Nanobody variants against a Rhodospirillales plasmid stabilization protein

The surface covered by this nanobody (VHH) comprised a helix, a beta strand and the N-terminal loop of a plasmid stabilization protein from Rhodospirillales, and it mixed aliphatic side chains with charged ones. All structures and effects on binding were computed, not measured, and may be mistaken.

Target sequence: MKQLSAMPRADATRLLDRLEEIALAPEVQHPNVLPLVGTPGSFRVRQGDWRAVFSIEEGDVVVERVAHRREVYR

Starting nanobody: DVQLVESGGGLVQPGGSLRLSCAASGRTFSLFAMGWFRQAPGKEREFIGAISPKYRVKYYALSEKGRFTISRDNSKNTLYLQMNSLRPEDTAVYYCAAGEDFGEFSAGGYDYWGQGTLVTVSS

Here is the predicted structure of the unmutated complex.
Amino acid sequence: MKQLSAMPRADATRLLDRLEEIALAPEVQHPNVLPLVGTPGSFRVRQGDWRAVFSIEEGDVVVERVAHRREVYR
Amino acid sequence: DVQLVESGGGLVQPGGSLRLSCAASGRTFSLFAMGWFRQAPGKEREFIGAISPKYRVKYYALSEKGRFTISRDNSKNTLYLQMNSLRPEDTAVYYCAAGEDFGEFSAGGYDYWGQGTLVTVSS
């Protein structure tokens, strides 16, 4: 798993823009956002070739980790 | 431009807690993404975490997950870092930083910096 800071800048910007949309309306169902299997309270989102795992804590979106599609497999 | 002043540093025992503040003045605080960094003697400045200007999106370096919490109070123009379960390895000068681009988490993505507050964790 890679830290968000290790992403190419443009990819990080697009992912963070998506996370801002989720944070604006966390109660609405968002495309490509699914619960993380085996980790209650955590979610995953896909944006291009990248995935982010996040949780919602008191209305805040907390990004826990990111991974490139080829690095996240099992 | 924005001026940043960190406070709340000091001496704390291992296992203790400390809350750092970063007071902002000058330009509108809510326009900036904010970050916390630290630098131990002889080491490079290390990213701790960041918080977005508008929608409370937070990101933490993996090594700090679960012990540190970033928050902001836009009505007080203040950024906070709550540090729990402190270890001697957390001894460093802690810096707050402000930038216009939330997607950049290296030091080069932040245009404004405070002068730092020293945190010492020792028995």
């Amino acid at each position: 798993m890679k830290q968000l800071s290790a992403m190419p800048r443009a990819d990080a910007t697009r992912l963070l823009d998506r996370l801002e949309e989720i944070a604006l309306a966390p109660e609405v169902q968002h495309p490509n956002v699914l619960p993380l299997v085996g980790t209650p309270g955590s979610f995953r989102v896909r944006q291009g070739d990248w995935r982010a795992v996040f949780s919602i804590e008191e209305g805040d979106v907390v990004v826990e980790r990111v991974a490139h599609r080829r690095e996240v497999y099992r | 431009d924005v001026q940043l002043v960190e406070s709340g540093g000091g001496l704390v025992q291992p296992g203790g807690s400390l809350r750092l503040s970063c007071a902002a003045s000058g330009r509108t605080f809510s326009l900036f993404a904010m970050g916390w960094f630290r630098q131990a003697p002889g080491k490079e400045r290390e990213f701790i975490g960041a918080i977005s200007p508008k929608y409370r999106v937070k990101y933490y370096a993996l090594s700090e997950k679960g012990r540190f919490t970033i928050s902001r109070d836009n009505s007080k123009n203040t950024l906070y870092l709550q540090m729990n379960s402190l270890r001697p390895e957390d001894t460093a000068v802690y810096y707050c930083a402000a930038g216009e681009d939330f997607g950049e988490f290296s030091a080069g993505g932040y245009d404004y910096w405070g002068q730092g507050t020293l945190v010492t964790v020792s028995s």

Residues are numbered sequentially along each chain, not by an antibody scheme. In the starting model, the binder's CDR2 paired with the target strand and reached the helix, while CDR3 lay against the helix and the N-terminal loop. Each mutant was built on the best design so far, the incumbent, and compared with it.

F102L replaced a CDR3 phenylalanine that rested against Leu16 of the target helix. The mutant scored level with the starting design, which remained the incumbent. Leucine only grazed Leu16, while the binder's Asp101 gained packing against target Arg9. The ring's contact with the helix was probably worth little, although the gain next door may have offset a small loss.

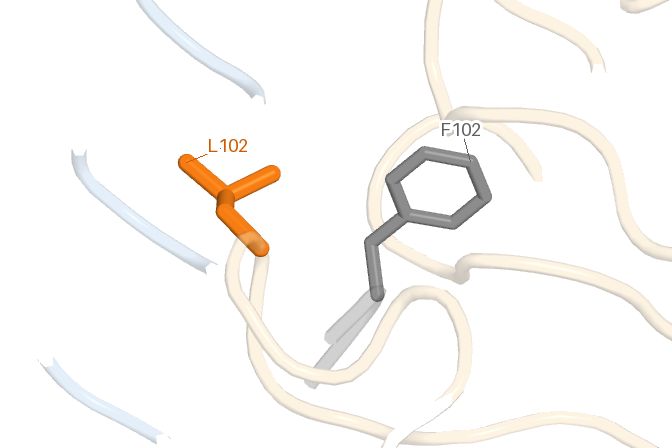
F102L, with the old binder laid onto the new pose, the old side chain gray and the new one orange; target residues, blue in other close-ups, are too distant to be drawn. Each close-up shows one of several predicted models, with close polar atoms joined by dashes; some don't hold up in repeat predictions, and the text doesn't count them.

Y59H altered a CDR2 tyrosine that hydrogen-bonded to the backbone of target Leu4 and packed against Leu4 and Val63. This mutant also scored about even with the incumbent and was not kept. Histidine made only glancing contact with target Gln3 and Val63. Since a smaller, more polar ring could give up the tyrosine's interactions at no evident cost, they did not appear essential.

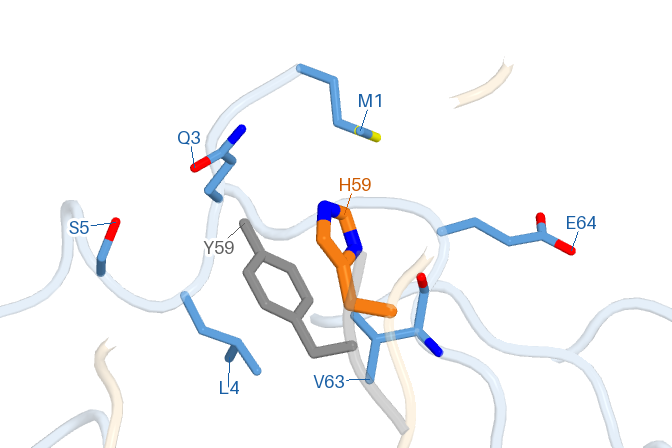
Y59H among target Met1, Gln3, Leu4, Ser5, Val63 and Glu64.

R56V put valine in place of a CDR2 arginine whose main chain was hydrogen-bonded to that of target Val61. It scored below the incumbent. No reliable pose was obtained, so there were no contacts to explain the drop. Valine branches close to the backbone and may have fitted poorly where CDR2 met the target strand, but that was only a conjecture.

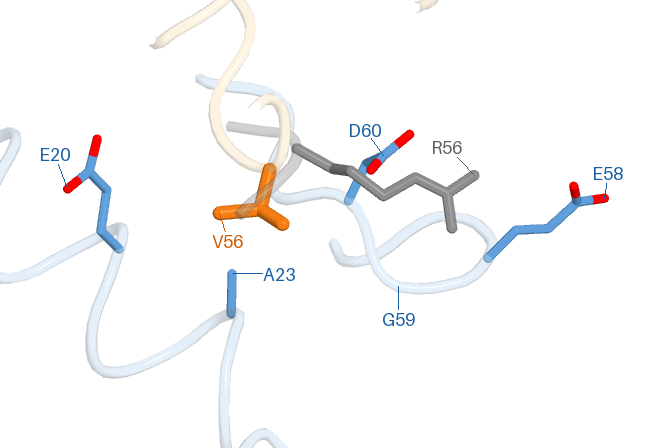
R56V with target Glu20, Ala23, Glu58, Gly59 and Asp60.

R56S tried a small polar residue at the same position, where the arginine's contact had been that backbone bond to Val61. The result was a rough tie, and arginine stayed. Serine preserved the main-chain bond and both packed against and hydrogen-bonded to target Asp60. Neither length nor positive charge seemed necessary here, which suggested that the trouble with valine lay in its own shape or chemistry.

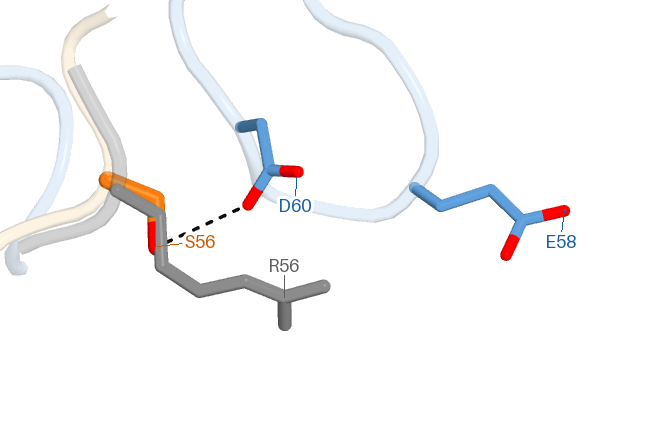
R56S beside target Glu58 and Asp60.

V57A+G103P changed two loops together. In CDR2, Val57 had nestled against target Leu19, Glu20 and Val61, between helix and strand, while Gly103 in CDR3 had only brushed Ala12, Thr13 and Leu16. The pair scored below the incumbent and could not be placed on the target with confidence. Alanine may have left a hydrophobic gap, or proline may have forced an unsuitable bend in CDR3; the two effects could not be separated.

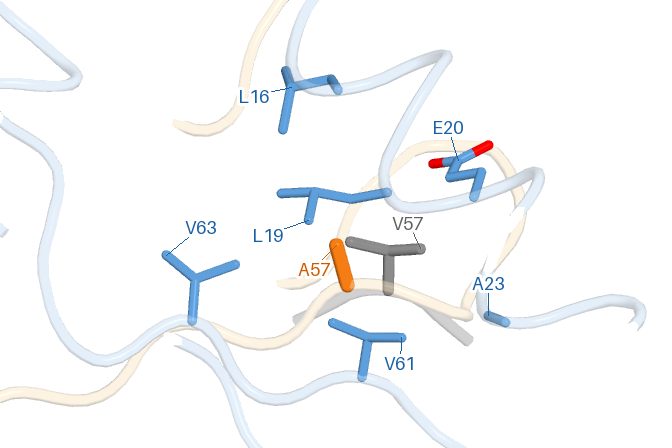
V57A surrounded by target Leu16, Leu19, Glu20, Ala23, Val61 and Val63.

K58P+F105P introduced a proline into each of the same loops. The binder's Lys58 had packed against target Asp60, formed a salt bridge with it and shared backbone hydrogen bonds with Val61 and Val63. Phe105 had lain against target Leu4 and Leu16. This mutant scored far below the incumbent, with no dependable pose. Proline lacks the amide hydrogen used in strand pairing, so disruption at position 58 was plausible, but the loss of the lysine's charge or the Phe105 ring could also have contributed.

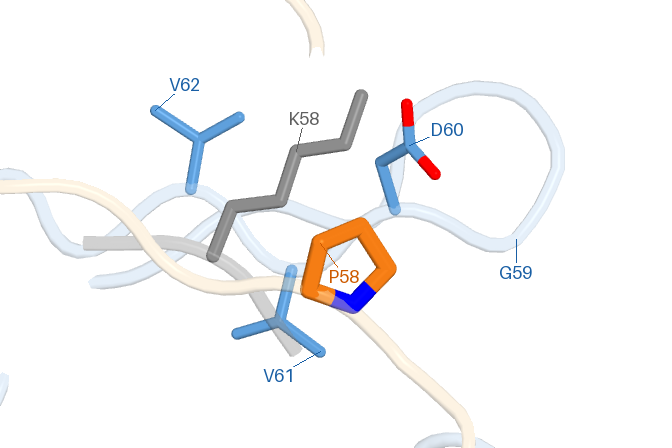
K58P alongside target Gly59, Asp60, Val61 and Val62.

D101K reversed the charge of a CDR3 aspartate that formed a salt bridge with target Arg9. It scored above the starting design and became the incumbent. Lysine scarcely reached Arg9. Elsewhere, binder Lys58 gained packing against target Val62, while Tyr59 lost its packing against Val63, as did Phe105 against Leu4 and Leu16. These contacts did not account for the improvement. One possibility was that a positive charge better suited a helix that also carried the acidic Asp17 and Glu20.

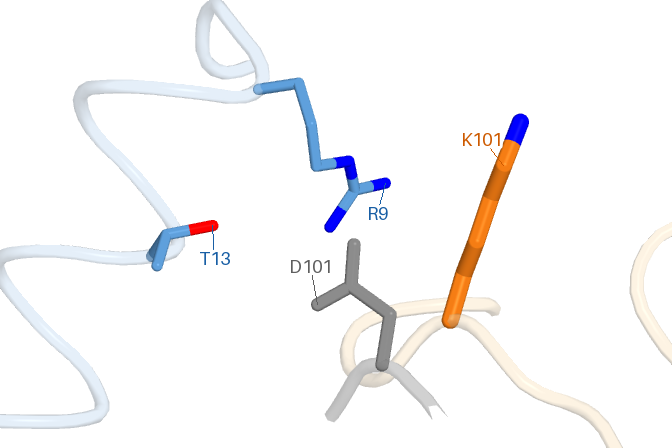
D101K near target Arg9 and Thr13.

K58D+Y59F was made with Lys101 now in place. Binder Lys58 had its salt bridge to target Asp60, packing against Asp60 and Val62, and backbone bonds to Val61 and Val63, while Tyr59 leaned on Leu4. The double mutant fell far below the incumbent, and its pose was too uncertain to read. Repulsion between the new aspartate and target Asp60 seemed the likeliest cause, given that histidine had been tolerated at position 59, although neither substitution was tested alone.

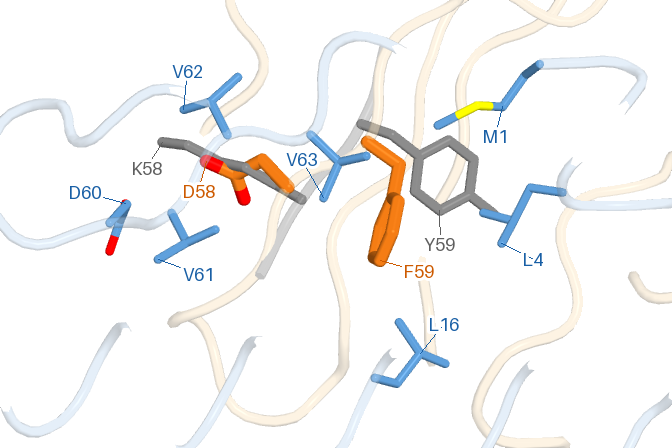
K58D+Y59F with target Met1, Leu4, Leu16 and the strand from Asp60 to Val63.

Y59W enlarged the CDR2 ring that lay against target Leu4. It scored on a par with the incumbent and was not carried forward. Tryptophan spread across target Met1, Leu4, Leu16 and Val63, and binder Phe105 regained its packing against Leu4 and Leu16, though Lys58 lost that against Val62. The site evidently had room for a larger ring, but the added hydrophobic contact brought no predicted advantage.

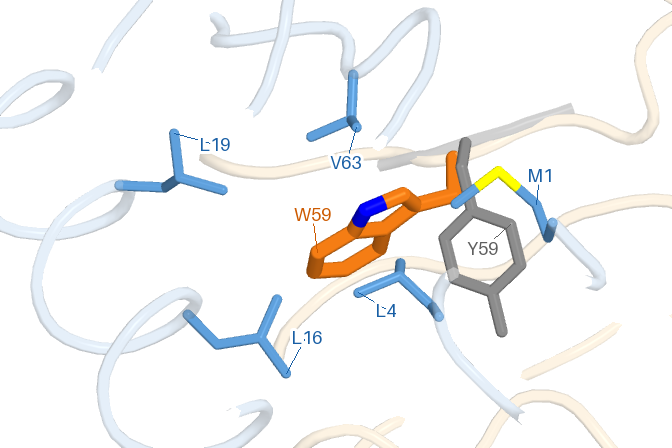
Y59W among target Met1, Leu4, Leu16, Leu19 and Val63.

R56K exchanged one basic residue for another. In this incumbent, Arg56 packed against Ala23 and Leu24 of the target helix as well as bonding to the Val61 backbone. The two designs scored much alike, so arginine was retained. Lysine kept the Ala23 contact and the backbone bond but not the Leu24 contact, and binder Phe105 picked up target Leu4. As with serine, the main-chain pairing survived, and it probably mattered more than the tip of the side chain.

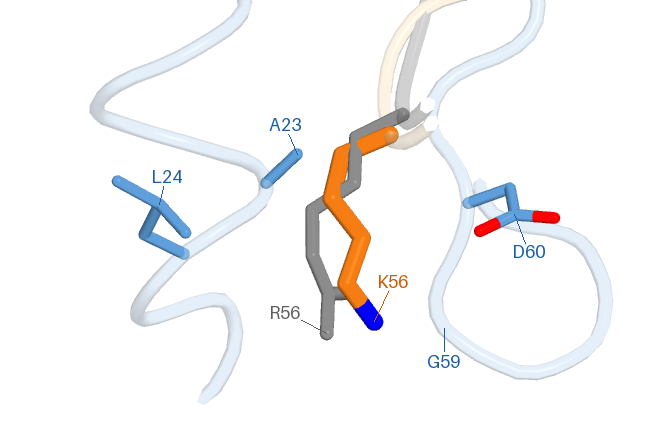
R56K with target Ala23, Leu24, Gly59 and Asp60.

F102G removed the CDR3 side chain that rested on target Leu16. The mutant scored above the incumbent and replaced it. Glycine only skimmed target Ala12, Thr13 and Leu16, but the pose shifted, bringing framework Phe37 onto target Met1 and Leu4, and framework Phe47 onto Leu4. In exchange, CDR2 lost the hydrogen bond from Ser52 to Glu20 and the packing of Lys54 against Glu20 and Arg56 against Leu24. Since leucine here had made no difference in the starting design, it may have taken the complete removal of bulk, or glycine's flexibility, to let the binder resettle.

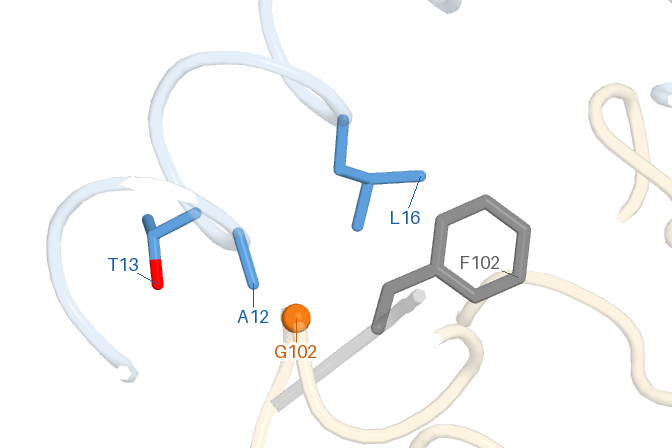
F102G with target Ala12, Thr13 and Leu16, the old binder laid onto the new pose.

K58Y, built on D101K+F102G, replaced the lysine that bridged to target Asp60 and paired with the backbone of Val61 and Val63. It came in below the incumbent. Tyrosine kept both backbone pairings and packed against Asp60, but could not form the salt bridge. This was the clearest indication that the positive charge at position 58 contributed something beyond the strand pairing, and it agreed with both double mutants that had removed this lysine.

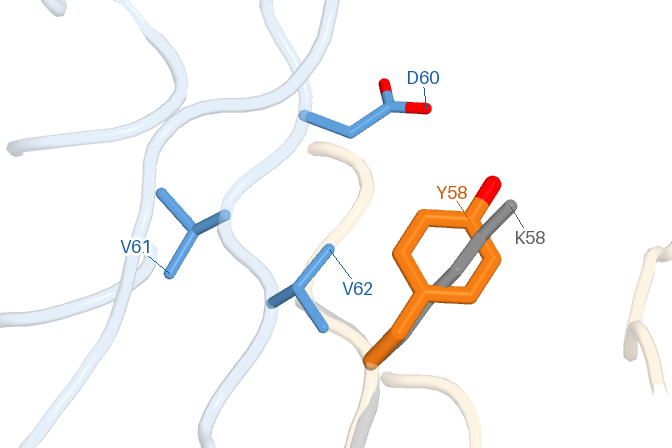
K58Y beside target Asp60, Val61 and Val62.

S106T added a methyl group to a CDR3 serine in light contact with target Leu4, Ser5 and Met7. The mutant scored neither clearly above nor below the incumbent, and serine stayed. Threonine packed against Met7, while the neighboring binder residue Ala107 lost its packing against Leu4. One small contact with the N-terminal loop had apparently been traded for another.

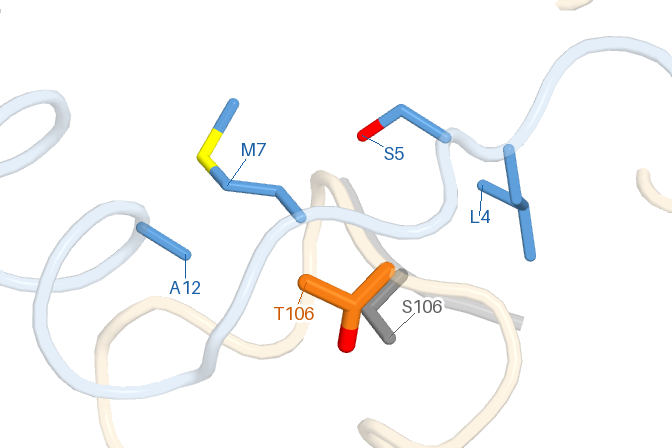
S106T with target Leu4, Ser5, Met7 and Ala12.

K54S shortened a CDR2 lysine that only just reached target Glu20. Scoring above the incumbent, it was carried forward. The new serine hydrogen-bonded to Glu20, binder Ser52 recovered its own bond to that residue, and Arg56 again packed against target Leu24. Although lysine had offered the complementary charge, it had formed no salt bridge. A short hydroxyl side chain probably let CDR2 sit closer to the helix and meet the carboxylate with better geometry.

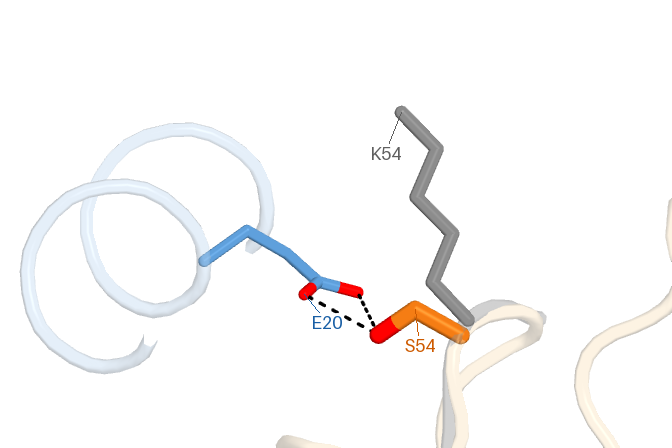
K54S next to target Glu20.

Y55G+E104F was added to D101K+F102G+K54S. Tyr55 in CDR2 had made marginal contact with target Asp60, and Glu104 in CDR3 had packed against target Leu16. The pair scored above the incumbent, and both substitutions were kept. Gly55 remained marginal at Asp60, and Phe104 lay on Leu16. The backbone of binder Gly102 gained a hydrogen bond to Thr13, Phe105 moved from Leu16 and Leu19 to Ala12, and Ala107 lost a backbone bond with Ser5. A phenyl ring should suit a leucine better than a carboxylate does, but glycine might also have eased the CDR2 turn, so neither could be credited alone.

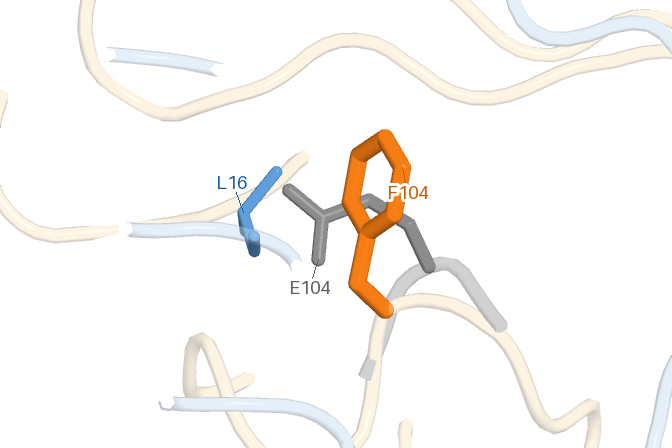
E104F next to target Leu16.

G103L gave a hydrophobic side chain to a CDR3 glycine that by now lay at the fringe of target Arg9. It scored level with the incumbent and was set aside. Leucine packed against Arg9, and binder Lys101 against Thr13. However, Phe47 lost its packing against target Leu4, Tyr59 its bond to the Gln3 backbone, and Phe105 its main-chain pairing with Ser5. Gains on the helix seemed to be canceled by losses along the N-terminal loop.

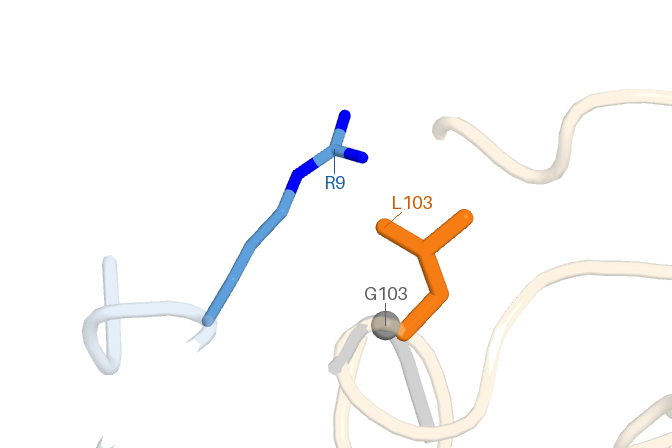
G103L near target Arg9.

G103S placed a small polar side chain on the same glycine at the edge of Arg9. Again the comparison was about even, and glycine remained. Serine hydrogen-bonded to Arg9 and binder Lys101 packed against Thr13, but Tyr59 lost its bond to the target's Gln3 backbone and Phe105 its bonds to Ser5. Two chemically different side chains had made a similar trade, suggesting little net value in reaching Arg9 from this position.

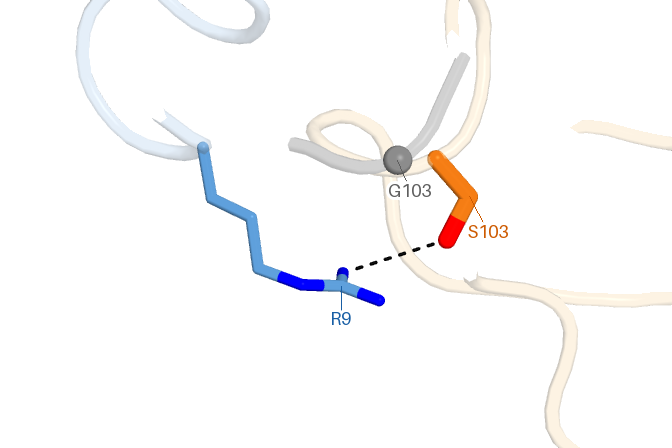
G103S near target Arg9.

The best design overall was K54S+Y55G+D101K+F102G+E104F. It scored far above the starting nanobody, and its interface was predicted with confidence.

Final nanobody: DVQLVESGGGLVQPGGSLRLSCAASGRTFSLFAMGWFRQAPGKEREFIGAISPSGRVKYYALSEKGRFTISRDNSKNTLYLQMNSLRPEDTAVYYCAAGEKGGFFSAGGYDYWGQGTLVTVSS

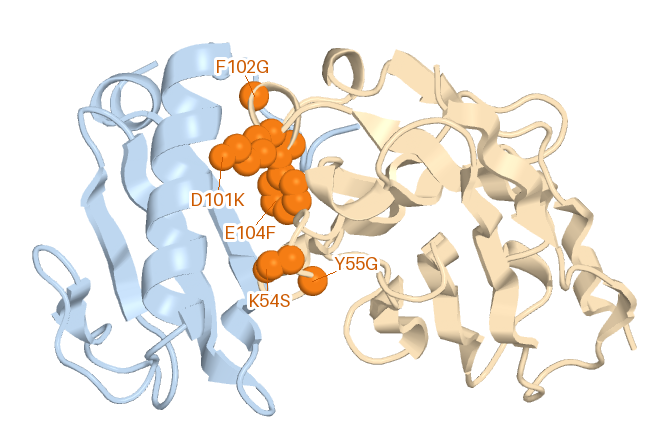
The whole final complex, with the target pale blue, the binder pale orange and the side chains that differ from the start shown as orange spheres.

Taken together, the predictions favored a binder whose CDR2 paired with the target strand, through the backbone of positions 56 and 58 against Val61 and Val63, with lysine at 58 to meet Asp60. Binder Val57 filled the space among target Leu16, Leu19, Glu20 and Val61, and serines at 52 and 54 supplied short hydrogen-bond donors for Glu20. Position 56 accepted arginine, lysine or serine, and position 59 accepted tyrosine, histidine or tryptophan.

In CDR3 they favored lysine at 101, which in the final model formed a salt bridge with target Asp17, and glycine at 102, whose backbone bonded to Thr13. Phenylalanine at 104 covered Leu16, though it was only assessed together with glycine at 55. Binder Phe105 packed against target Met7, Ala12, Leu15 and Val66 while its backbone held Ser5. The framework took part too, with Phe37, Phe47 and Leu62 on the target's N-terminal loop and Tyr60 on target Val62.

Extra contacts from binder positions 59, 103 and 106 brought no predicted benefit. The predictions argued against giving up the lysine at 58, placing valine at 56, or keeping lysine at 54, aspartate at 101 or a bulky residue at 102. On the less direct evidence of double mutants, they also discouraged shrinking Val57 and putting proline at 58, 103 or 105.